Engineer: This site on the DUF4019 domain-containing protein from Agarivorans mixes greasy side chains, polar helix residues and strand backbone that needs hydrogen-bond partners. How does a nanobody satisfy all three?

The target: MKINKELKTEAVNEALAWLHLIDNSHYGKAYKATADYFRSQISLDELSKRITLVNQQVGETTRRTFKSANHICKVPNAPVGDYVVIEFELEAEYLQKVIETVTPVFENGHWKVCGYYVSAA

The starting binder: EVQLVESGGGVVQPGGSLRLSCAASGFTLSNFIMAWYRQAAGIERELIASIFGEDDIRYVDSVKGRFTISRDNSENTMYLQMNSLRAEDTGLYYCARIILFQPRSPYWGQGTLVTVSS

This is the structural model for those sequences.
């Protein structure tokens, strides 16, 4: 699928909305906002455990700054589809230079999150 | 491709020690939150220790003071030094890269068995 700037912007907005749910510990709603393939691989309980571990390591988010958004169709070990890999520069309570990566996939006319991790900047 | 290979498990008496290794390939281990999990027979894997950055290390209460997580960045390898082992430490030990999802990318290695028996 061809991804124009408007669709890419929508993907970024969905990632931010999803991150708002995570930041406020609304894990049930966050889980339902993920892609079908994501939910087939990870339970709500496992999602909440992994997010809790991330939050314990980095602490409360104090600043999140958009860094990049890149459309890709082929992700190693993933179904072919339309993915937007979105990076934010994160400043958090315990760590000041962390990259937060959120990946929505376009599923049935909507962007749905199917990936999240943090890494060192 | 991402791989995690655990090693160093074995049979040991209570009070003994073992050192586990997690060799990582396909990514730079020090860039991620890495963790050790263990799984006793018939229960879900449980987190026991994690490491991020140079000195952000966490342990669950049941292993604190007995287990030490560490990392050798030149070897792209994480370690778990286990001292004062108890029978309840028996299980499969897995290393993991803490990510929510990446399809068909292994979250865990194959595991290494630790058996503590008198």
């Amino acid at each position: 699928m061809k991804i124009n700037k408007e669709l890419k912007t929508e993907a970024v907005n969905e990632a931010l909305a999803w991150l708002h749910l995570i930041d406020n510990s609304h894990y049930g709603k966050a889980y339902k906002a993920t892609a079908d393939y994501f939910r087939s691989q990870i339970s709500l309980d496992e999602l909440s455990k992994r997010i809790t571990l991330v939050n314990q390591q980095v602490g409360e988010t104090t600043r999140r700054t958009f860094k990049s958004a890149n459309h890709i169709c082929k992700v190693p070990n993933a179904p072919v589809g339309d993915y937007v890999v979105i990076e934010f520069e994160l400043e958090a309570e315990y760590l000041q230079k962390v990259i937060e990566t959120v990946t929505p996939v376009f599923e049935n006319g909507h962007w749905k999150v199917c990936g999240y991790y943090v890494s060192a900047a | 491709e991402v791989q995690l290979v655990e090693s160093g498990g074995g049979v040991v008496q209570p009070g003994g020690s073992l050192r586990l290794s997690c060799a990582a390939s396909g990514f730079t281990l020090s860039n991620f939150i890495m963790a050790w999990y263990r799984q006793a027979a018939g229960i879900e894997r449980e987190l026991i220790a994690s490491i991020f950055g140079e000195d952000d290390i966490r342990y669950v209460d049941s292993v604190k003071g007995r287990f030490t997580i560490s990392r050798d960045n030149s070897e792209n390898t994480m370690y778990l030094q286990m001292n004062s082992l108890r029978a309840e430490d028996t299980g499969l030990y897995y290393c993991a890269r803490i990510i929510l999802f990446q399809p068909r990318s292994p979250y865990w290695g194959q595991g290494t068995l630790v058996t503590v028996s008198s």

Analyst: All structures and binding effects here are computed, not measured. Numbering is sequential along each chain, not by antibody convention. Each design makes substitutions in the current lead, initially the starting binder, and is compared with it.

Engineer: Does S50→R/S105→G bind more tightly than the start?

Analyst: No, predicted binding is far weaker. Binder S50 hydrogen-bonds to target Q57, while S105 only grazes target N77. The variant has no reliable pose; arginine may crowd the serine's site, but neither substitution is isolated.

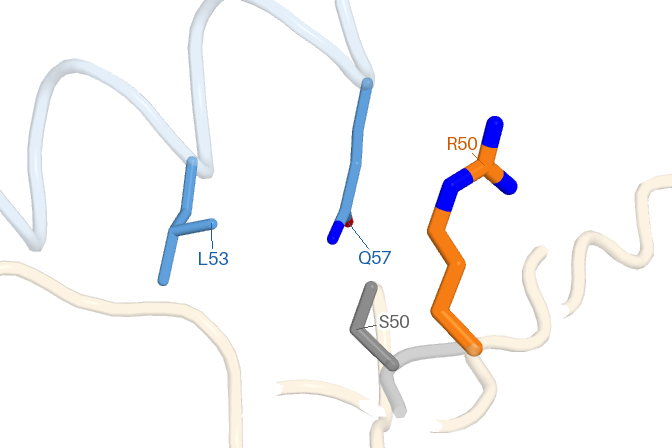
S50→R near target L53 and Q57, with the old side chain gray, the new one orange and target residues blue. Throughout, dashed lines are the polar contacts of just the one model drawn; some don't hold up in repeat predictions, and the text doesn't count them.

Engineer: What would you expect from I98→W?

Analyst: Expect much weaker binding. Binder I98 rests against target L53. No dependable complex emerges with tryptophan, perhaps because its rings need too much room.

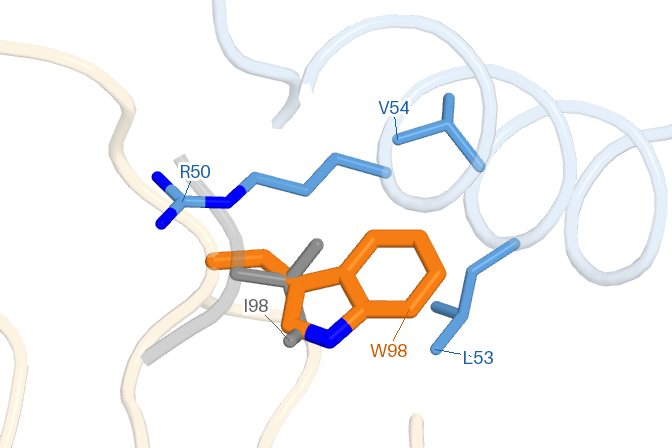
I98→W laid onto the earlier design's pose, beside target R50, L53 and V54.

Engineer: Would you keep S50→I/I99→W or drop it?

Analyst: Drop it; modelled binding suffers badly. Isoleucine cannot supply the serine's hydrogen bond to target Q57, and tryptophan adds bulk where I99 meets target Y117. With the pose uncertain, either could be responsible.

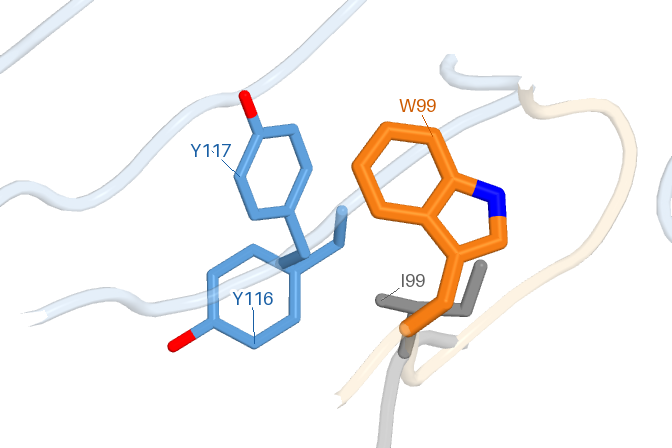
I99→W beside target Y116 and Y117.

Engineer: Before I order L100→V, does it hurt binding?

Analyst: No, it is predicted to help, and becomes the current lead. Valine gives up leucine's contacts with target W18, F38 and L47 but retains target R50, I51 and Y116. It takes over binder I99's backbone hydrogen bond to target R50, and binder F101 adds a second backbone bond to target Y116. The smaller, strand-favoring residue may help CDR3 pair with that strand.

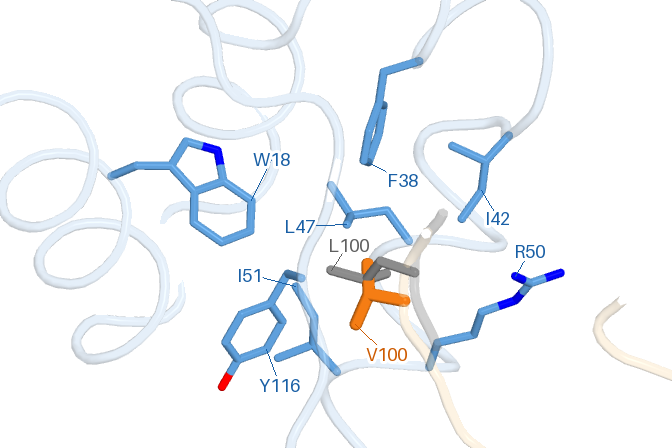
L100→V among target W18, F38, L47, R50, I51 and Y116.

Engineer: Does I33→S/R58→V bind more tightly than the current lead?

Analyst: No, computed binding is far weaker. In the lead, I33 touches target V54 and Q57, and R58 hydrogen-bonds to the backbone of target Q56 and Q57. Shortening both may undermine the hold on this helix, though the variant cannot be placed reliably.

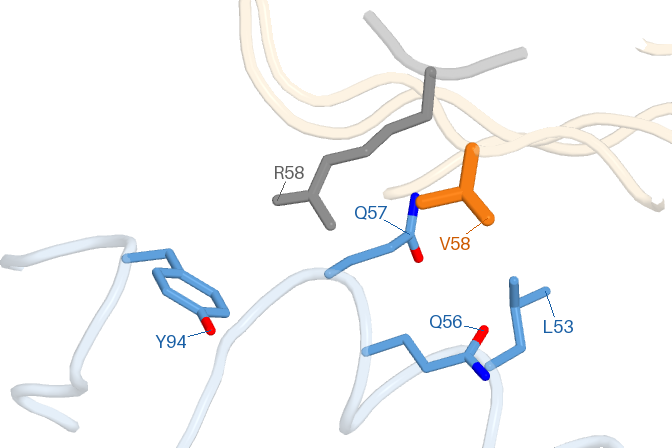
R58→V near target L53, Q56, Q57 and Y94.

Engineer: What should I expect from R58→I/Q102→I?

Analyst: Expect stronger binding, probably; both carry forward. I58 trades hydrogen bonds for packing on target Q56 and Q57, I102 meets target Y117 as glutamine does, and binder F52 gains target V58. Better nonpolar packing is plausible, but the credit belongs to the pair.

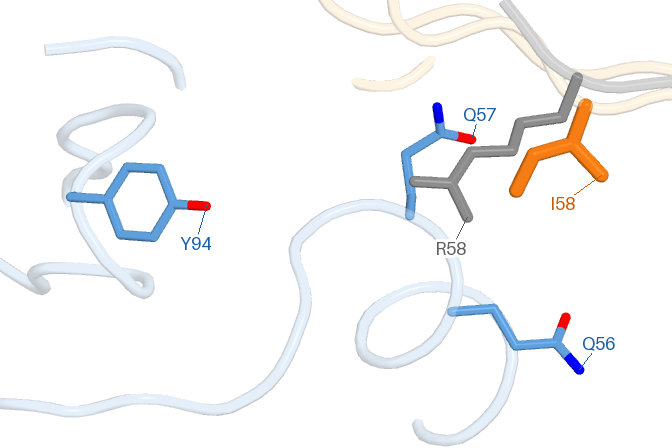
R58→I beside target Q56, Q57 and Y94.

Engineer: Keep or drop I58→V/Y107→S?

Analyst: Drop it; predicted binding suffers. Valine scarcely reaches target Q56 and Q57, and serine loses most of tyrosine's contact with target R50. Small gains elsewhere apparently do not compensate.

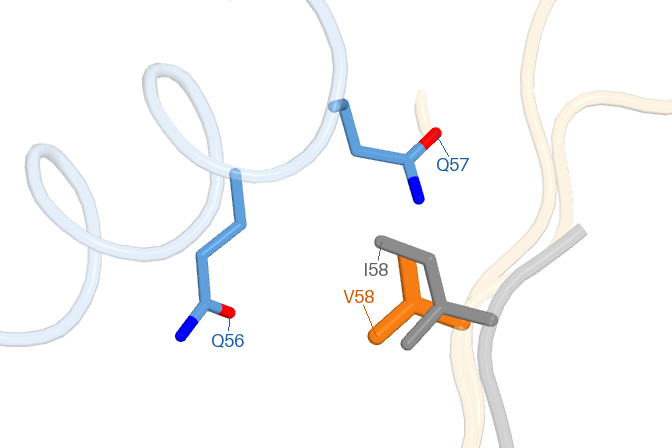
I58→V beside target Q56 and Q57.

Engineer: Before I33→P/R104→Y goes on the order sheet, does it hurt?

Analyst: No, it is computed as essentially neutral, so the lead stands. Tyrosine extends arginine's contact with target N77 to target Y37, A78 and P79, while proline leaves target V54 and Q57 for V118. The effects might cancel.

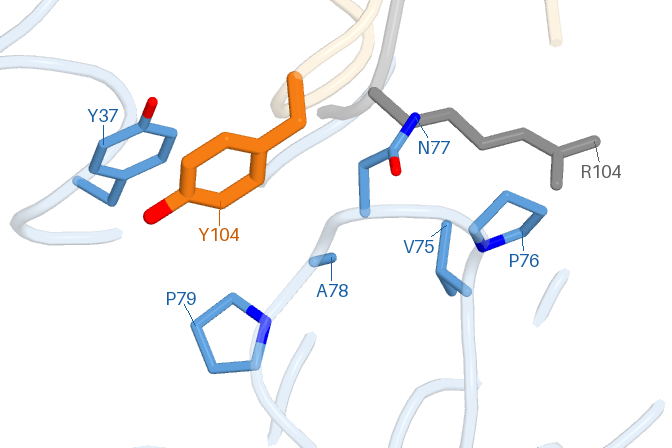
R104→Y near target Y37, N77, A78 and P79.

Engineer: Does N31→R/R104→G tighten binding?

Analyst: Yes, in the prediction, and it becomes the current lead. R31 keeps the backbone pairing with target A120 and adds another hydrogen bond to that backbone. G104 exchanges packing on target N77 for a backbone hydrogen bond to target Y37, while binder P103 shifts from target A78 to Y83 and C114. Glycine may let the loop settle, though neither substitution is tested alone.

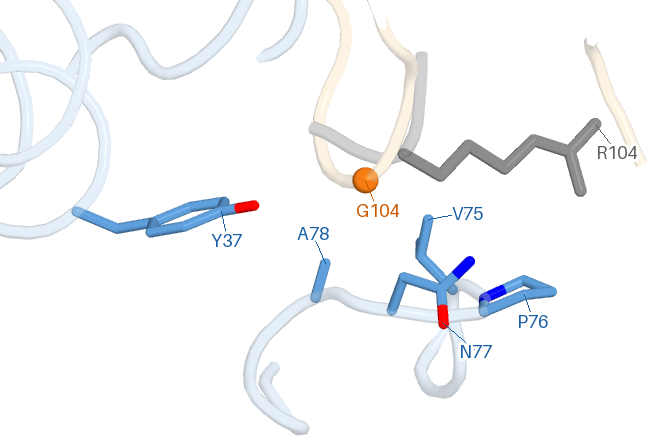
R104→G near target Y37, N77 and A78.

Engineer: What would you expect from I58→R?

Analyst: Expect roughly unchanged binding; I58 stays. Arginine restores hydrogen bonds to target Q56 and Q57, while binder F52 loses target V58. Either chemistry seems to serve, suggesting that Q102→I matters more in the earlier pair, although the background differs.

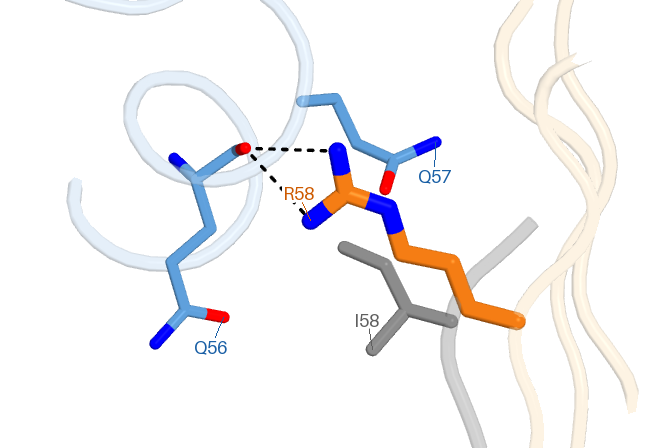
I58→R beside target Q56 and Q57.

Engineer: Would you keep Y107→D?

Analyst: Either way; modelled binding doesn't shift, so Y107 stays. A salt bridge replaces packing against target R50. The cost of stripping water from the charges may offset their attraction.

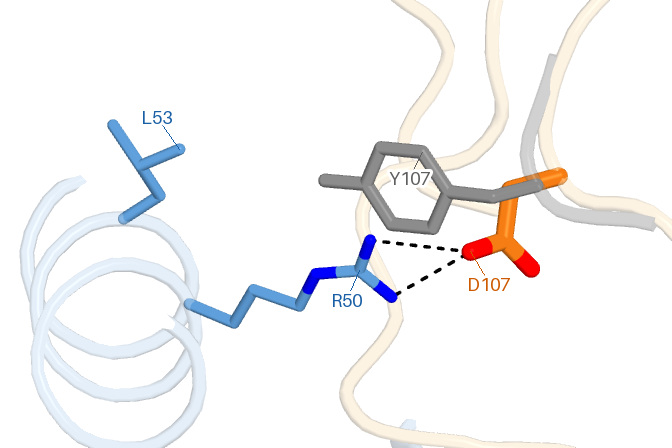
Y107→D near target R50 and L53.

Engineer: Before I order I33→T/I99→F, does it harm binding?

Analyst: No, it is predicted to be neutral, and the lead holds. Threonine keeps target Q57 but loses V54, and phenylalanine meets target Y117 as isoleucine does, gaining no new partner.

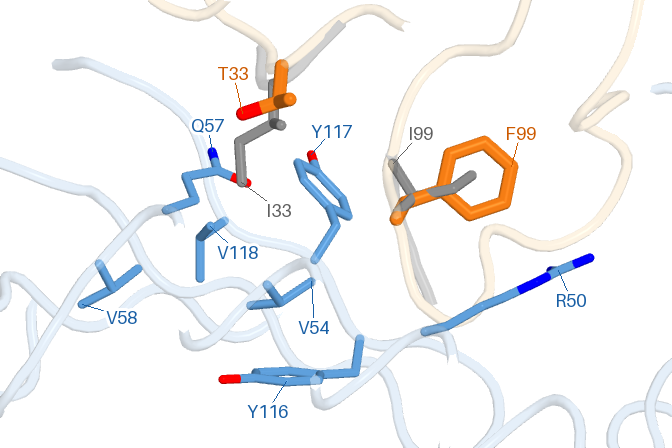
I33→T/I99→F near target V54, Q57, Y116 and Y117.

Engineer: Does D56→I/I98→R bind more tightly?

Analyst: No, computed binding is weaker. I56 gains target Y94 and L95 but loses aspartate's side-chain hydrogen bond to target Q57. R98 keeps the contact with target L53 and bonds to its backbone, yet brings charge to a greasy spot. Either could be costly.

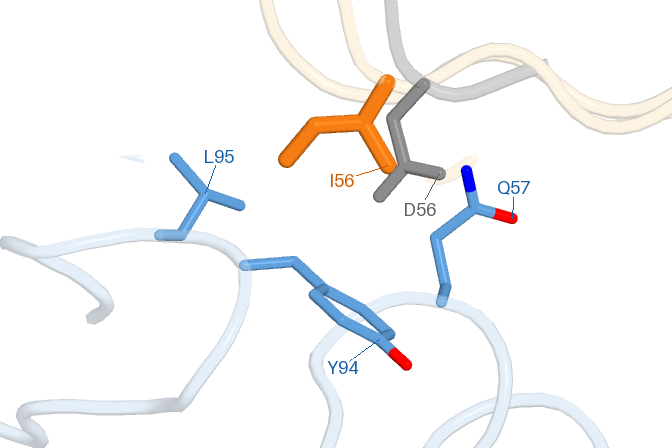
D56→I beside target Q57, Y94 and L95.

Engineer: What would D56→F/I102→V do?

Analyst: Expect about the same binding, with no change of lead. Phenylalanine gives up the hydrogen bonds to target Q57 but lies against it and target Y94, while valine still touches target Y117. Those hydrogen bonds therefore look replaceable.

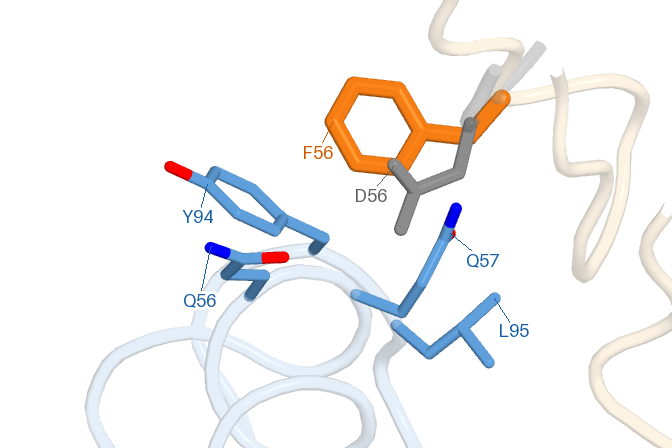
D56→F near target Q56, Q57, Y94 and L95.

Engineer: Keep or drop D56→N/P103→L?

Analyst: Drop it; predicted binding declines. Asparagine still hydrogen-bonds to target Q57. Leucine adds target Y37, V75 and A78 to proline's contacts, but binder G104 loses its bond to target Y37. Proline may hold a useful loop shape, though it is not changed alone.

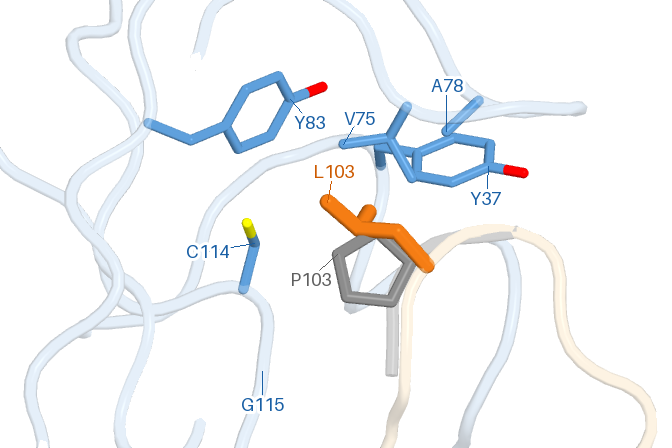
P103→L among target Y37, V75, A78, Y83 and C114.

Engineer: If I order R31→K, does binding suffer?

Analyst: No, it is modelled as neutral; R31 stays. Lysine preserves the backbone pairing with target A120, so arginine's extra hydrogen bond seems dispensable.

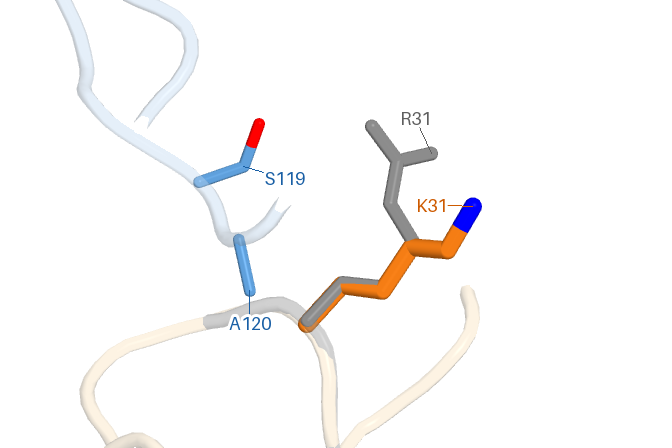
R31→K beside target S119 and A120.

Engineer: Does I58→V alone bind more tightly?

Analyst: No, predicted binding is essentially unchanged, and I58 stays. Packing on target Q56 and Q57 dwindles to a brush with Q57. That points to Y107→S as the likelier liability in their joint design, albeit on an earlier lead.

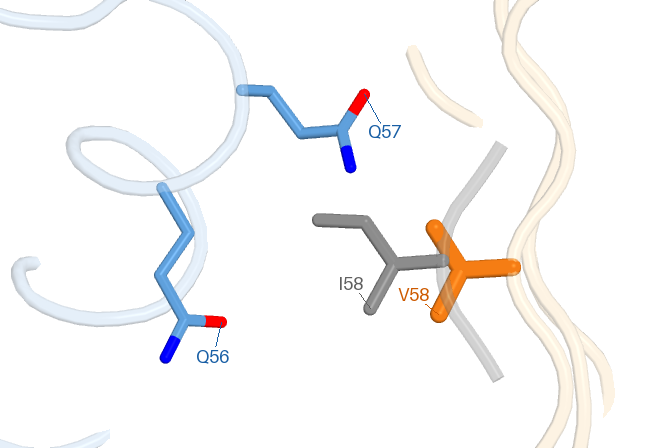
I58→V near target Q56 and Q57.

Engineer: What do you expect from F32→Y?

Analyst: Expect little change, so F32 remains. Both rings lie against target Y117 and S119, and the hydroxyl finds no new partner.

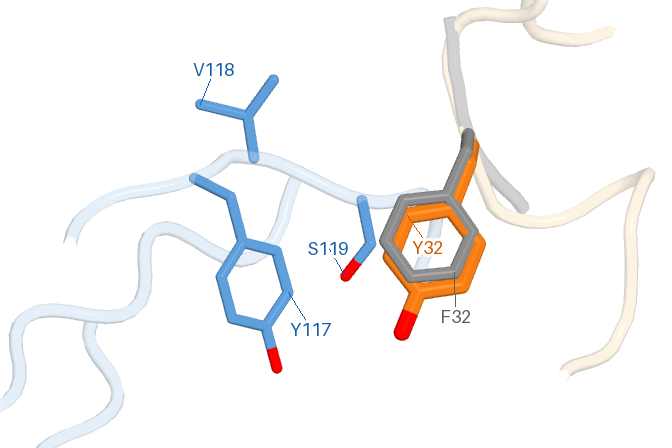
F32→Y beside target Y117, V118 and S119.

Engineer: Would you keep I98→R/I102→L?

Analyst: Drop it; computed binding falls sharply. The lead's isoleucines touch target L53 and Y117 respectively, and the variant has no trustworthy pose. Both designs containing R98 fare worse, casting suspicion on it, but the contacts don't explain this larger loss.

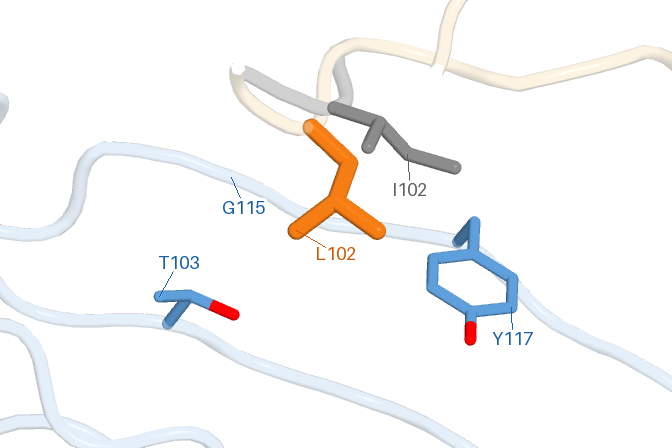
I102→L near target T103, G115 and Y117.

Engineer: Which design is best overall?

Analyst: The one carrying N31→R/R58→I/L100→V/Q102→I/R104→G. It is predicted to bind far better than the start, with a confidently modelled interface.

Its sequence: EVQLVESGGGVVQPGGSLRLSCAASGFTLSRFIMAWYRQAAGIERELIASIFGEDDIIYVDSVKGRFTISRDNSENTMYLQMNSLRAEDTGLYYCARIIVFIPGSPYWGQGTLVTVSS

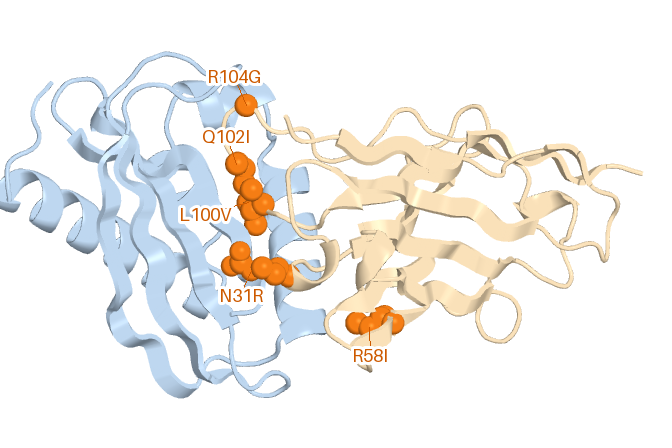
The final complex, with the target pale blue, the binder pale orange and side chains that differ from the start as orange spheres.

Engineer: So what does this target want from a binder?

Analyst: The predictions favor a CDR3 that pairs its backbone with target Y116, using compact V100 beside aromatic F101. Valine over leucine there is the only gain isolated to one substitution. They also favor hydrophobic binder residues at 99 and 102 against target Y117, isoleucine at 98 against target L53, and probably proline and glycine at 103 and 104.

Outside CDR3, the modelled interface relies on binder 31 pairing with the backbone of target A120, aromatic rings at binder 32 and 52, and small, polar S50 bonding to target Q57. Binder 33, 56 and 58 tolerate some variety, and 107 can meet target R50 with tyrosine or aspartate.

The predictions disfavor tryptophan at binder 98. On the weaker evidence of paired substitutions, they also disfavor arginine there, bulk at 50, leucine at 103, serine at 107, and serine at 33 with valine at 58. Extra contacts alone do not promise better predicted binding.